# A helical minibinder against a polyketide cyclase family protein

The target belongs to the polyketide cyclase / dehydrase and lipid transport family, and the chain shown may be one domain of a larger protein. The binder has 70 residues in three helices.

Target sequence: MTTIRFDLRSTLGAPQLMAVLTDFGPARAELWPTIDADHLEVHARGDHWAEVTEGTASAWERARYEWDDDAYRVTVSTLDSKVFGPGGGWVFQLTPEGDATRVDVELTREPTALKARVLALLLPLVAPRSLRKAFSVPFQAVPSGEARAPQD

Starting binder: LSEFEIEIVILILIAHASGNDVAVNFLLEAFMADDVKNPEDLIKHREKFMPKYERIEKLREELSGRHHHN

Structure prediction before any mutation:
């Protein structure tokens, strides 16, 4: 079991970030660098949960999203993944800080195959900077997007 | 692990130490891809990777508010 923790500071408010995390429409593939449009499928959803398959041909995962709008928390349980198999997942915790929001991210992986175990050994070293860079796009995006001037 | 896969791991570590985030991301995706098994496959993978990366960097520049100097 490998656990990685890092944080970002977003110029978006916590309710807006909750919407970014839980919007499974086609725009998700445009905002999230790790998601290709032909690898985004919603299998089922309810008021505060969804089961989706998302990612790329090389690195897709099937996950169950559960979220609490009052707590500003999104939990993503990995039901299956191309590289790591089932187990682990993501936790996103949002904390308002004035006009900005701190995003605390926790990633857990439970690799079984040798290649996945090697990759998991690399993750604590290389992943925080790489993931922080990848998430900076969706966490700083506004829903109507590209015409707005950056604010902070 | 194949000798090629071990070489990819070494290259990831070198790229990371050099601060080359593009290379880190490219090599990580190549390591995960089933169809990248030799150096020639890396060329094809780069052709697939680079347009996606360029789009992401354009979005990051627009969100950060950076101005091009040139």

The site follows a helical stretch of the target, from hydrophobic V118, L119, L122 and V126, through polar R129, S130 and K133, to A134 and V137. Target loops around P33, S58 and K82 lie alongside. Every structure and outcome here is computed, so each verdict reflects a modelled interface and no experiment.

Each variant is made from the parent sequence, the best design at that point. Residues belong to the binder unless marked as the target's.

## Helix 2 and the middle of the site

D21→Y/L28→I ranks about level with the starting sequence, which stays the parent. Y21 gives up a salt bridge to target R129 while adding contact with target S130, and residue 28 shifts from target V126 to L119. H16 also loses its hydrogen bonds to target R129, so new packing may simply offset lost polar contacts.

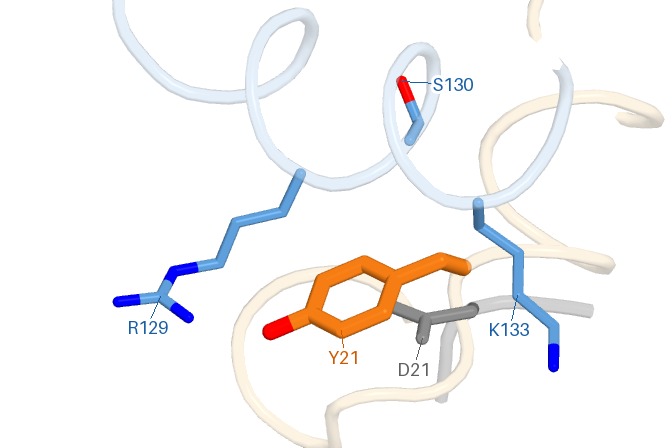
D21→Y beside target R129, S130 and K133, with the old side chain gray, the new one orange and target residues blue. These views use one predicted model apiece and draw its polar contacts as dashes; only those that persist from model to model count as bonds in the text.

N25→L/R66→D is predicted to improve binding and becomes the parent. N25 hydrogen-bonds to target S130, whereas leucine lies against both target S130 and A134. Residue 66 has no stable contact in either form, making the added nonpolar packing the likelier cause, though the mutations are not tested separately.

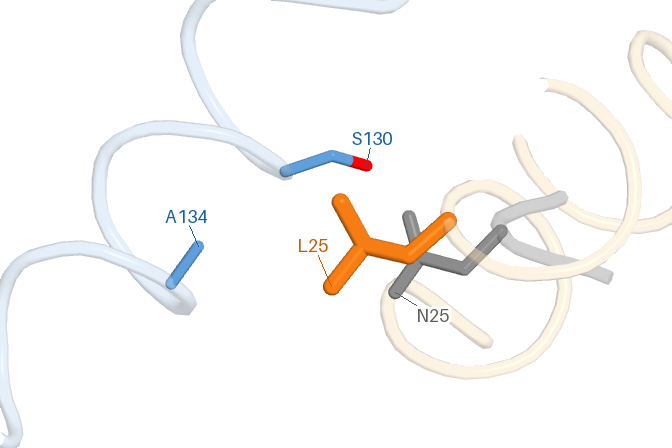
N25→L with target S130 and A134.

V22→T/M32→Q ranks higher, and both mutations are carried forward. Threonine turns a packing contact with target K133 into a hydrogen bond. Glutamine stays against target V83 and L119, exchanges target A59 for S58, and adds a backbone hydrogen bond with target K82. Both polar replacements plausibly suit these partly polar surroundings.

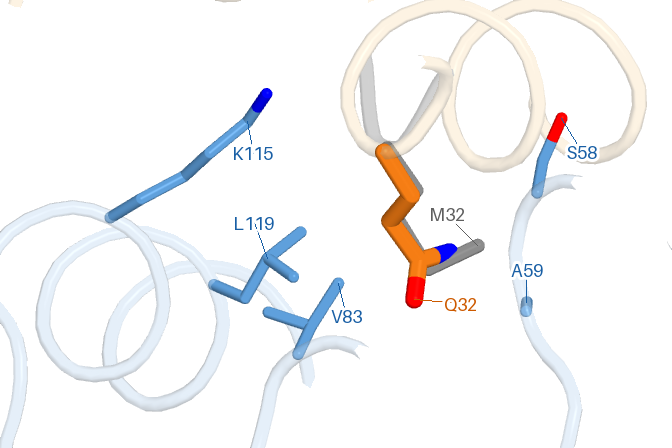
M32→Q among target S58, A59, V83 and L119.

## Helices 2 and 3, between the target's helix and loops

D21→V/I56→W/S64→T is computed to be strongly favorable, giving a new parent sequence. I56 touches target P33 and V137. The larger tryptophan keeps both, reaches target K133 and A134, and hydrogen-bonds to the backbone of target L31. V21 trades the salt bridge with target R129 for packing along target R129, S130 and K133, while T64 only grazes the surface. The indole, spanning two segments of the target, looks important, but the gain belongs to the three mutations together.

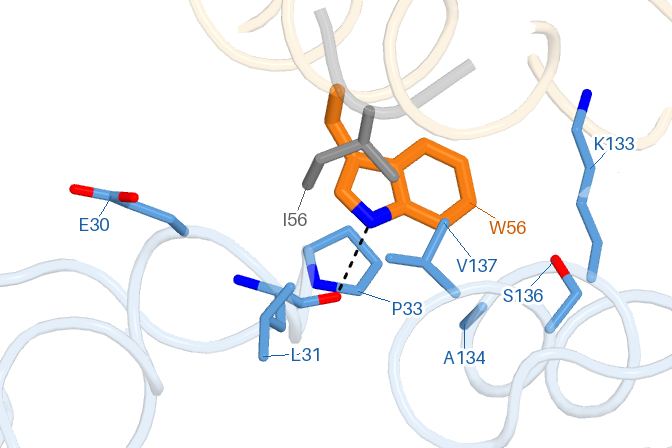
I56→W among target L31, P33, K133, A134 and V137.

H16→N/P51→K/W56→F ranks far lower. Phenylalanine retains target P33 and V137 but loses target K133 and A134, and it has no ring NH to offer target L31. The shorter N16 lets go of target L125, and residue 51 stays off the interface. Lost contacts at either 16 or 56 could be responsible.

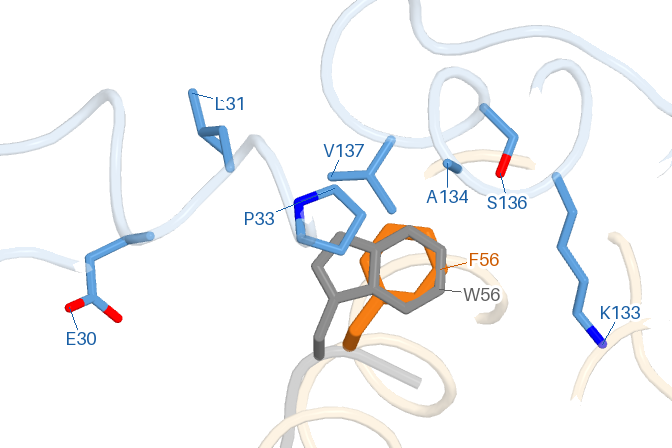
W56→F with target L31, P33, K133, A134 and V137.

V21→D/W56→L is predicted to impair binding. Aspartate restores the salt bridge to target R129. Leucine touches target L31, P33 and V137, but lacks the indole's hydrogen bond and its reach to target K133 and A134. The recovered charge pair apparently does not compensate.

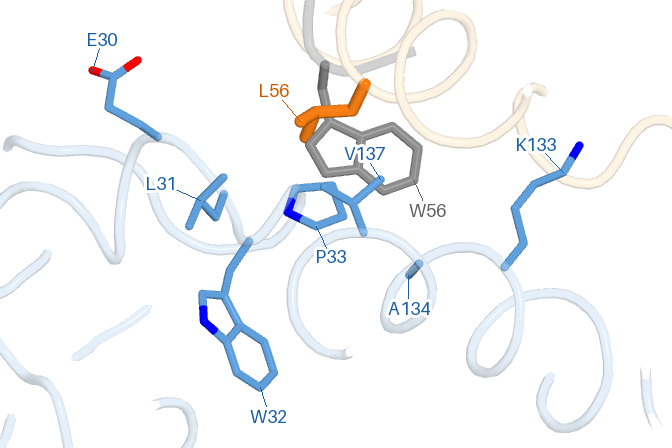
W56→L near target L31, P33, A134 and V137.

E29→M/L59→R is computed to be strongly unfavorable. E29 hydrogen-bonds to target T56 and S58, while methionine merely brushes target T34. L59 rests on target V137, a hydrophobic contact that arginine abandons. Each mutation removes a chemically matched pairing, and either may account for the drop.

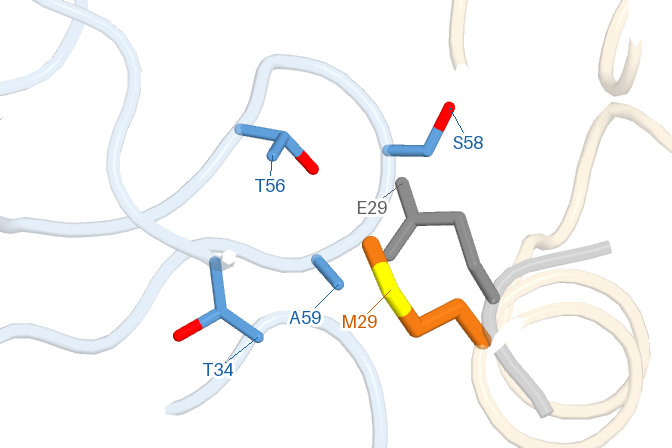
E29→M beside target T34, T56, S58 and A59.

With V9→M/V21→L, the design ranks lower. Residue 9 moves from target L122 to V118, and L21 keeps target R129 and K133 but loses target S130. Both side chains remain hydrophobic, which suggests that their greater length fits less well at one or both sites.

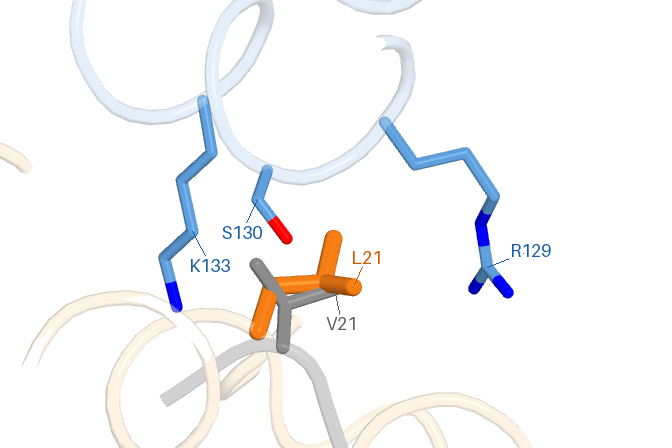
V21→L against target R129, S130 and K133.

G19→Y/W56→Y is predicted to impair binding greatly. Y19 settles against target R129, which glycine hardly reaches. Y56 hydrogen-bonds to the backbone of target A134 and V137 instead of target L31, and loses target K133. With contacts gained as well as lost, the size of the drop is not readily explained; replacing a loop glycine may also strain the binder.

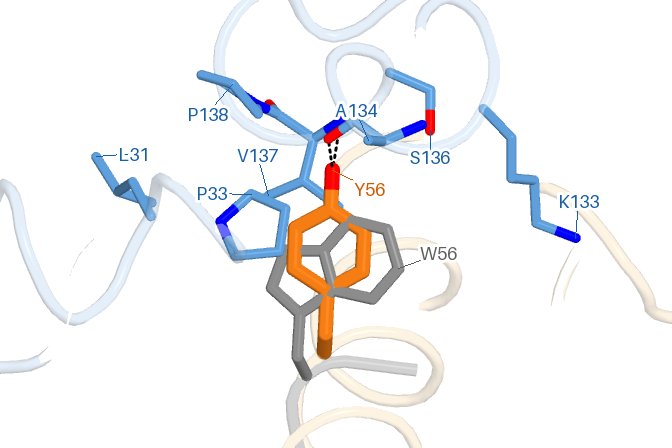
W56→Y among target L31, P33, K133, A134 and V137.

V21→D/W56→I, a return to two starting residues, ranks far below the parent sequence. The salt bridge to target R129 reappears, but isoleucine reaches only target P33 and V137. This variant differs from V21→D/W56→L only at 56, so leucine seems the better tolerated substitute, perhaps because it still touches target L31.

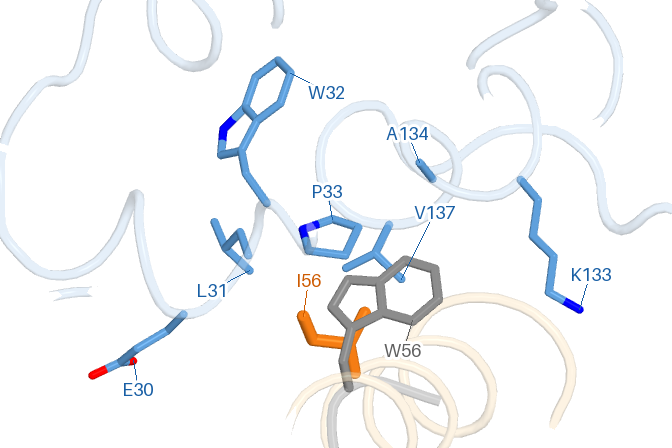
W56→I with target L31, P33, K133, A134 and V137.

For E29→Q/W56→I, the computed effect is strongly unfavorable. Glutamine is about the size of glutamate, yet it loses the hydrogen bonds to target T56 and S58, hinting that these hydroxyls prefer a carboxylate. Isoleucine again forfeits the indole's extra contacts, so the cost at 29 cannot be separated out.

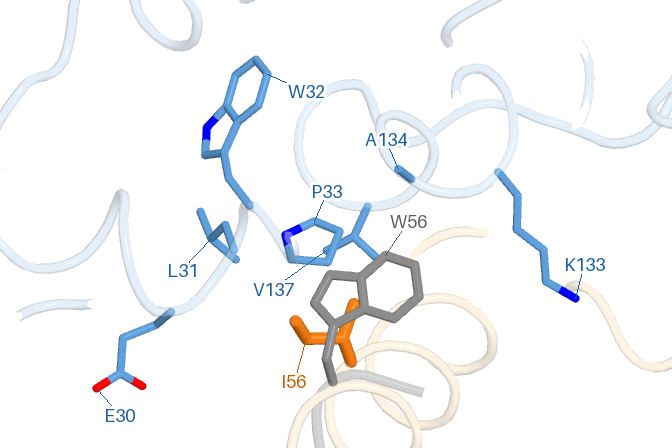
W56→I near target L31, W32, P33 and V137.

## Along the target's helical face and out to its edges

L25→D/T64→N ranks far lower. Aspartate replaces packing against target S130 with a hydrogen bond, and nearby E29 loses its hold on target S58. Residue 64 is marginal before and after, so the likelier problem is the cost of partly burying a charge at 25.

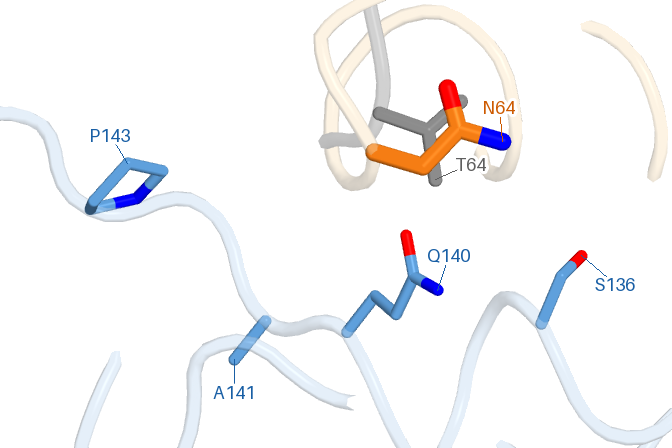
T64→N near target S136, Q140, A141 and P143.

L1→M/F31→L is predicted to impair binding severely. M1 adds target L114 to its neighbors, and leucine at 31 keeps the phenylalanine's contacts with target K115 and L119. These local contacts do not explain the result, although I12 and L28 both come away from target V126, which may reflect a shift in the hydrophobic face.

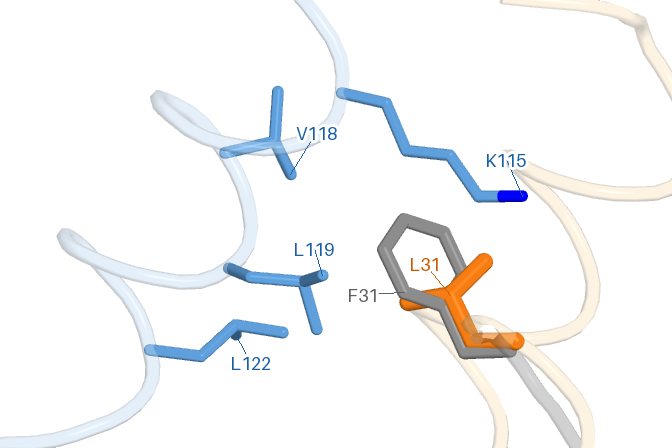
F31→L among target K115, V118, L119 and L122.

Q32→M/W56→L falls far below the parent in rank. Methionine keeps target V83 and L119 but loses target S58 and the backbone hydrogen bond with target K82. Leucine again cannot hydrogen-bond to target L31. Two separate polar anchors are gone, and both may matter.

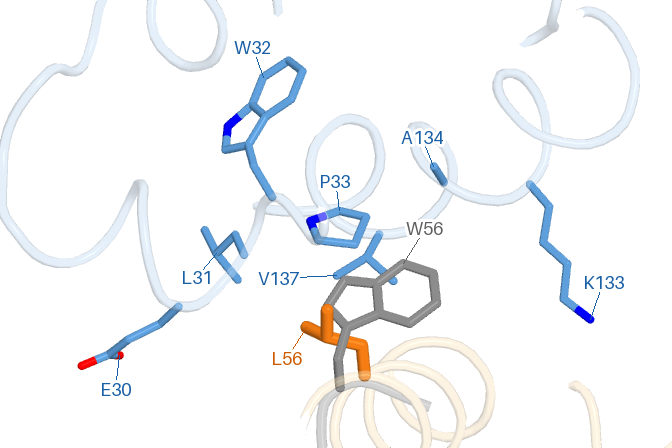
W56→L with target L31, P33, K133 and V137.

L25→S/R60→I/N70→Q is computed to be highly unfavorable. Serine hydrogen-bonds to target S130 in place of leucine's packing. I60 stays against target K133 and V137 while removing a positive charge near that lysine, and Q70 loses the backbone hydrogen bond to it. W56 also loses its bond to target L31. Any relief of charge repulsion seems to be outweighed.

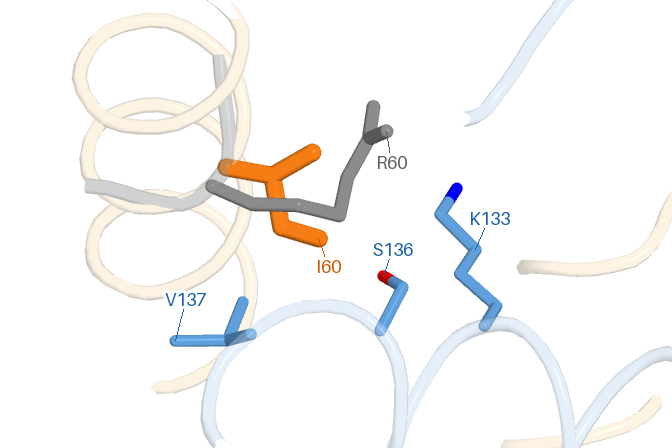
R60→I beside target K133, S136 and V137.

V9→D/L13→E ranks far lower. In the parent sequence, V9 and L13 both lie against target L122. The variant cannot be placed reliably on the target, so its contacts are unknown, but two carboxylates would be expected to match that hydrophobic surface poorly.

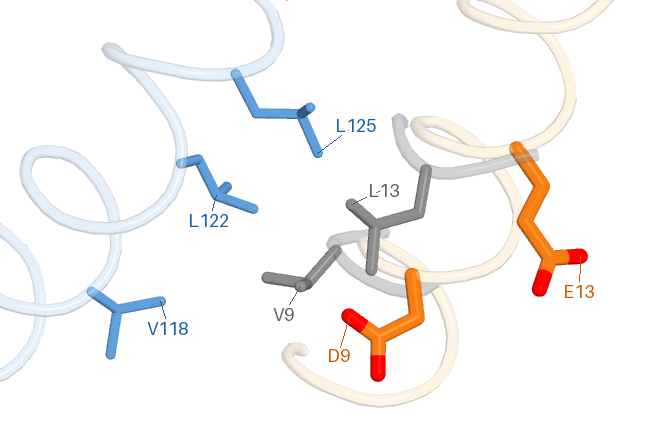
V9→D/L13→E laid onto the parent's pose, with target V118, L122 and L125.

Q32→M/E57→D/R60→D is predicted to impair binding substantially. D57 preserves a salt bridge to target K133, and D60 adds another, along with a hydrogen bond to target S136. However, M32 loses target S58 and K82, and I12 and L28 leave target V126. Those losses, or aspartate's poor helix propensity, may outweigh the better charge pairing.

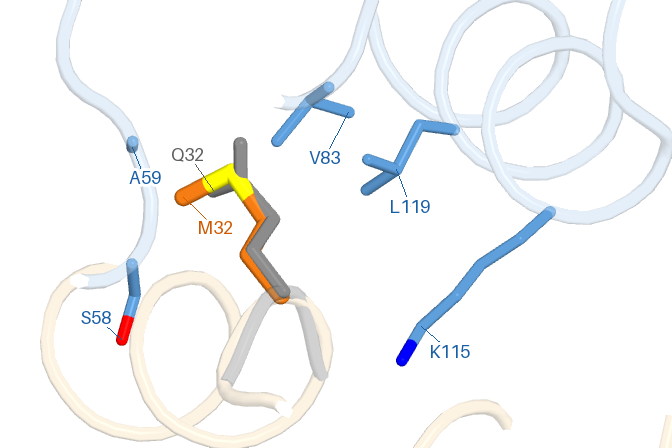
Q32→M among target S58, A59, V83 and L119.

## The interface as a whole

The best design carries D21→V/V22→T/N25→L/M32→Q/I56→W/S64→T/R66→D. It ranks far above the start, and its interface is predicted with confidence.

Its sequence: LSEFEIEIVILILIAHASGNVTAVLFLLEAFQADDVKNPEDLIKHREKFMPKYERWEKLREELTGDHHHN

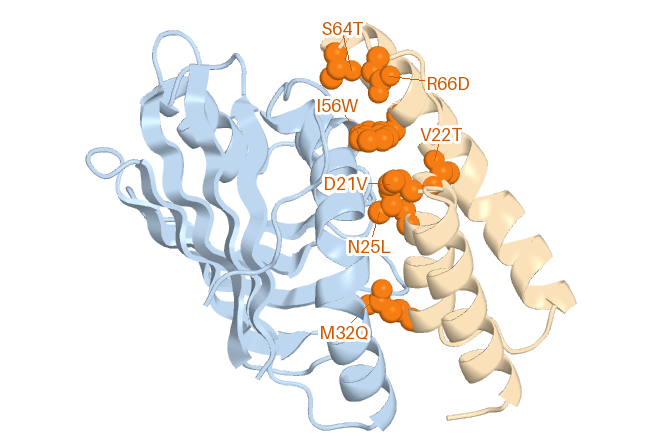
The final complex, with the target pale blue, the binder pale orange and side chains that differ from the start as orange spheres.

The predictions favor a hydrophobic face, formed by V9, I12, L13, V24, L28 and F31, over target L119, L122 and V126. At 56 they favor tryptophan, which bridges target P33 and the K133–V137 stretch while hydrogen-bonding to the backbone of target L31. Every variant replacing it ranks lower, though each also carries another mutation. Beside target S130, the preferred combination is a compact valine at 21 and a nonpolar leucine at 25.

Around this packing, the favored design uses polar side chains: T22 toward target K133, E29 toward target T56 and S58, and Q32 toward target S58 and K82. The predictions argue against paired charges facing target L122, small polar residues at 25 and smaller side chains at 56. They also give no support for adding salt bridges at the expense of packing and hydrogen bonds elsewhere.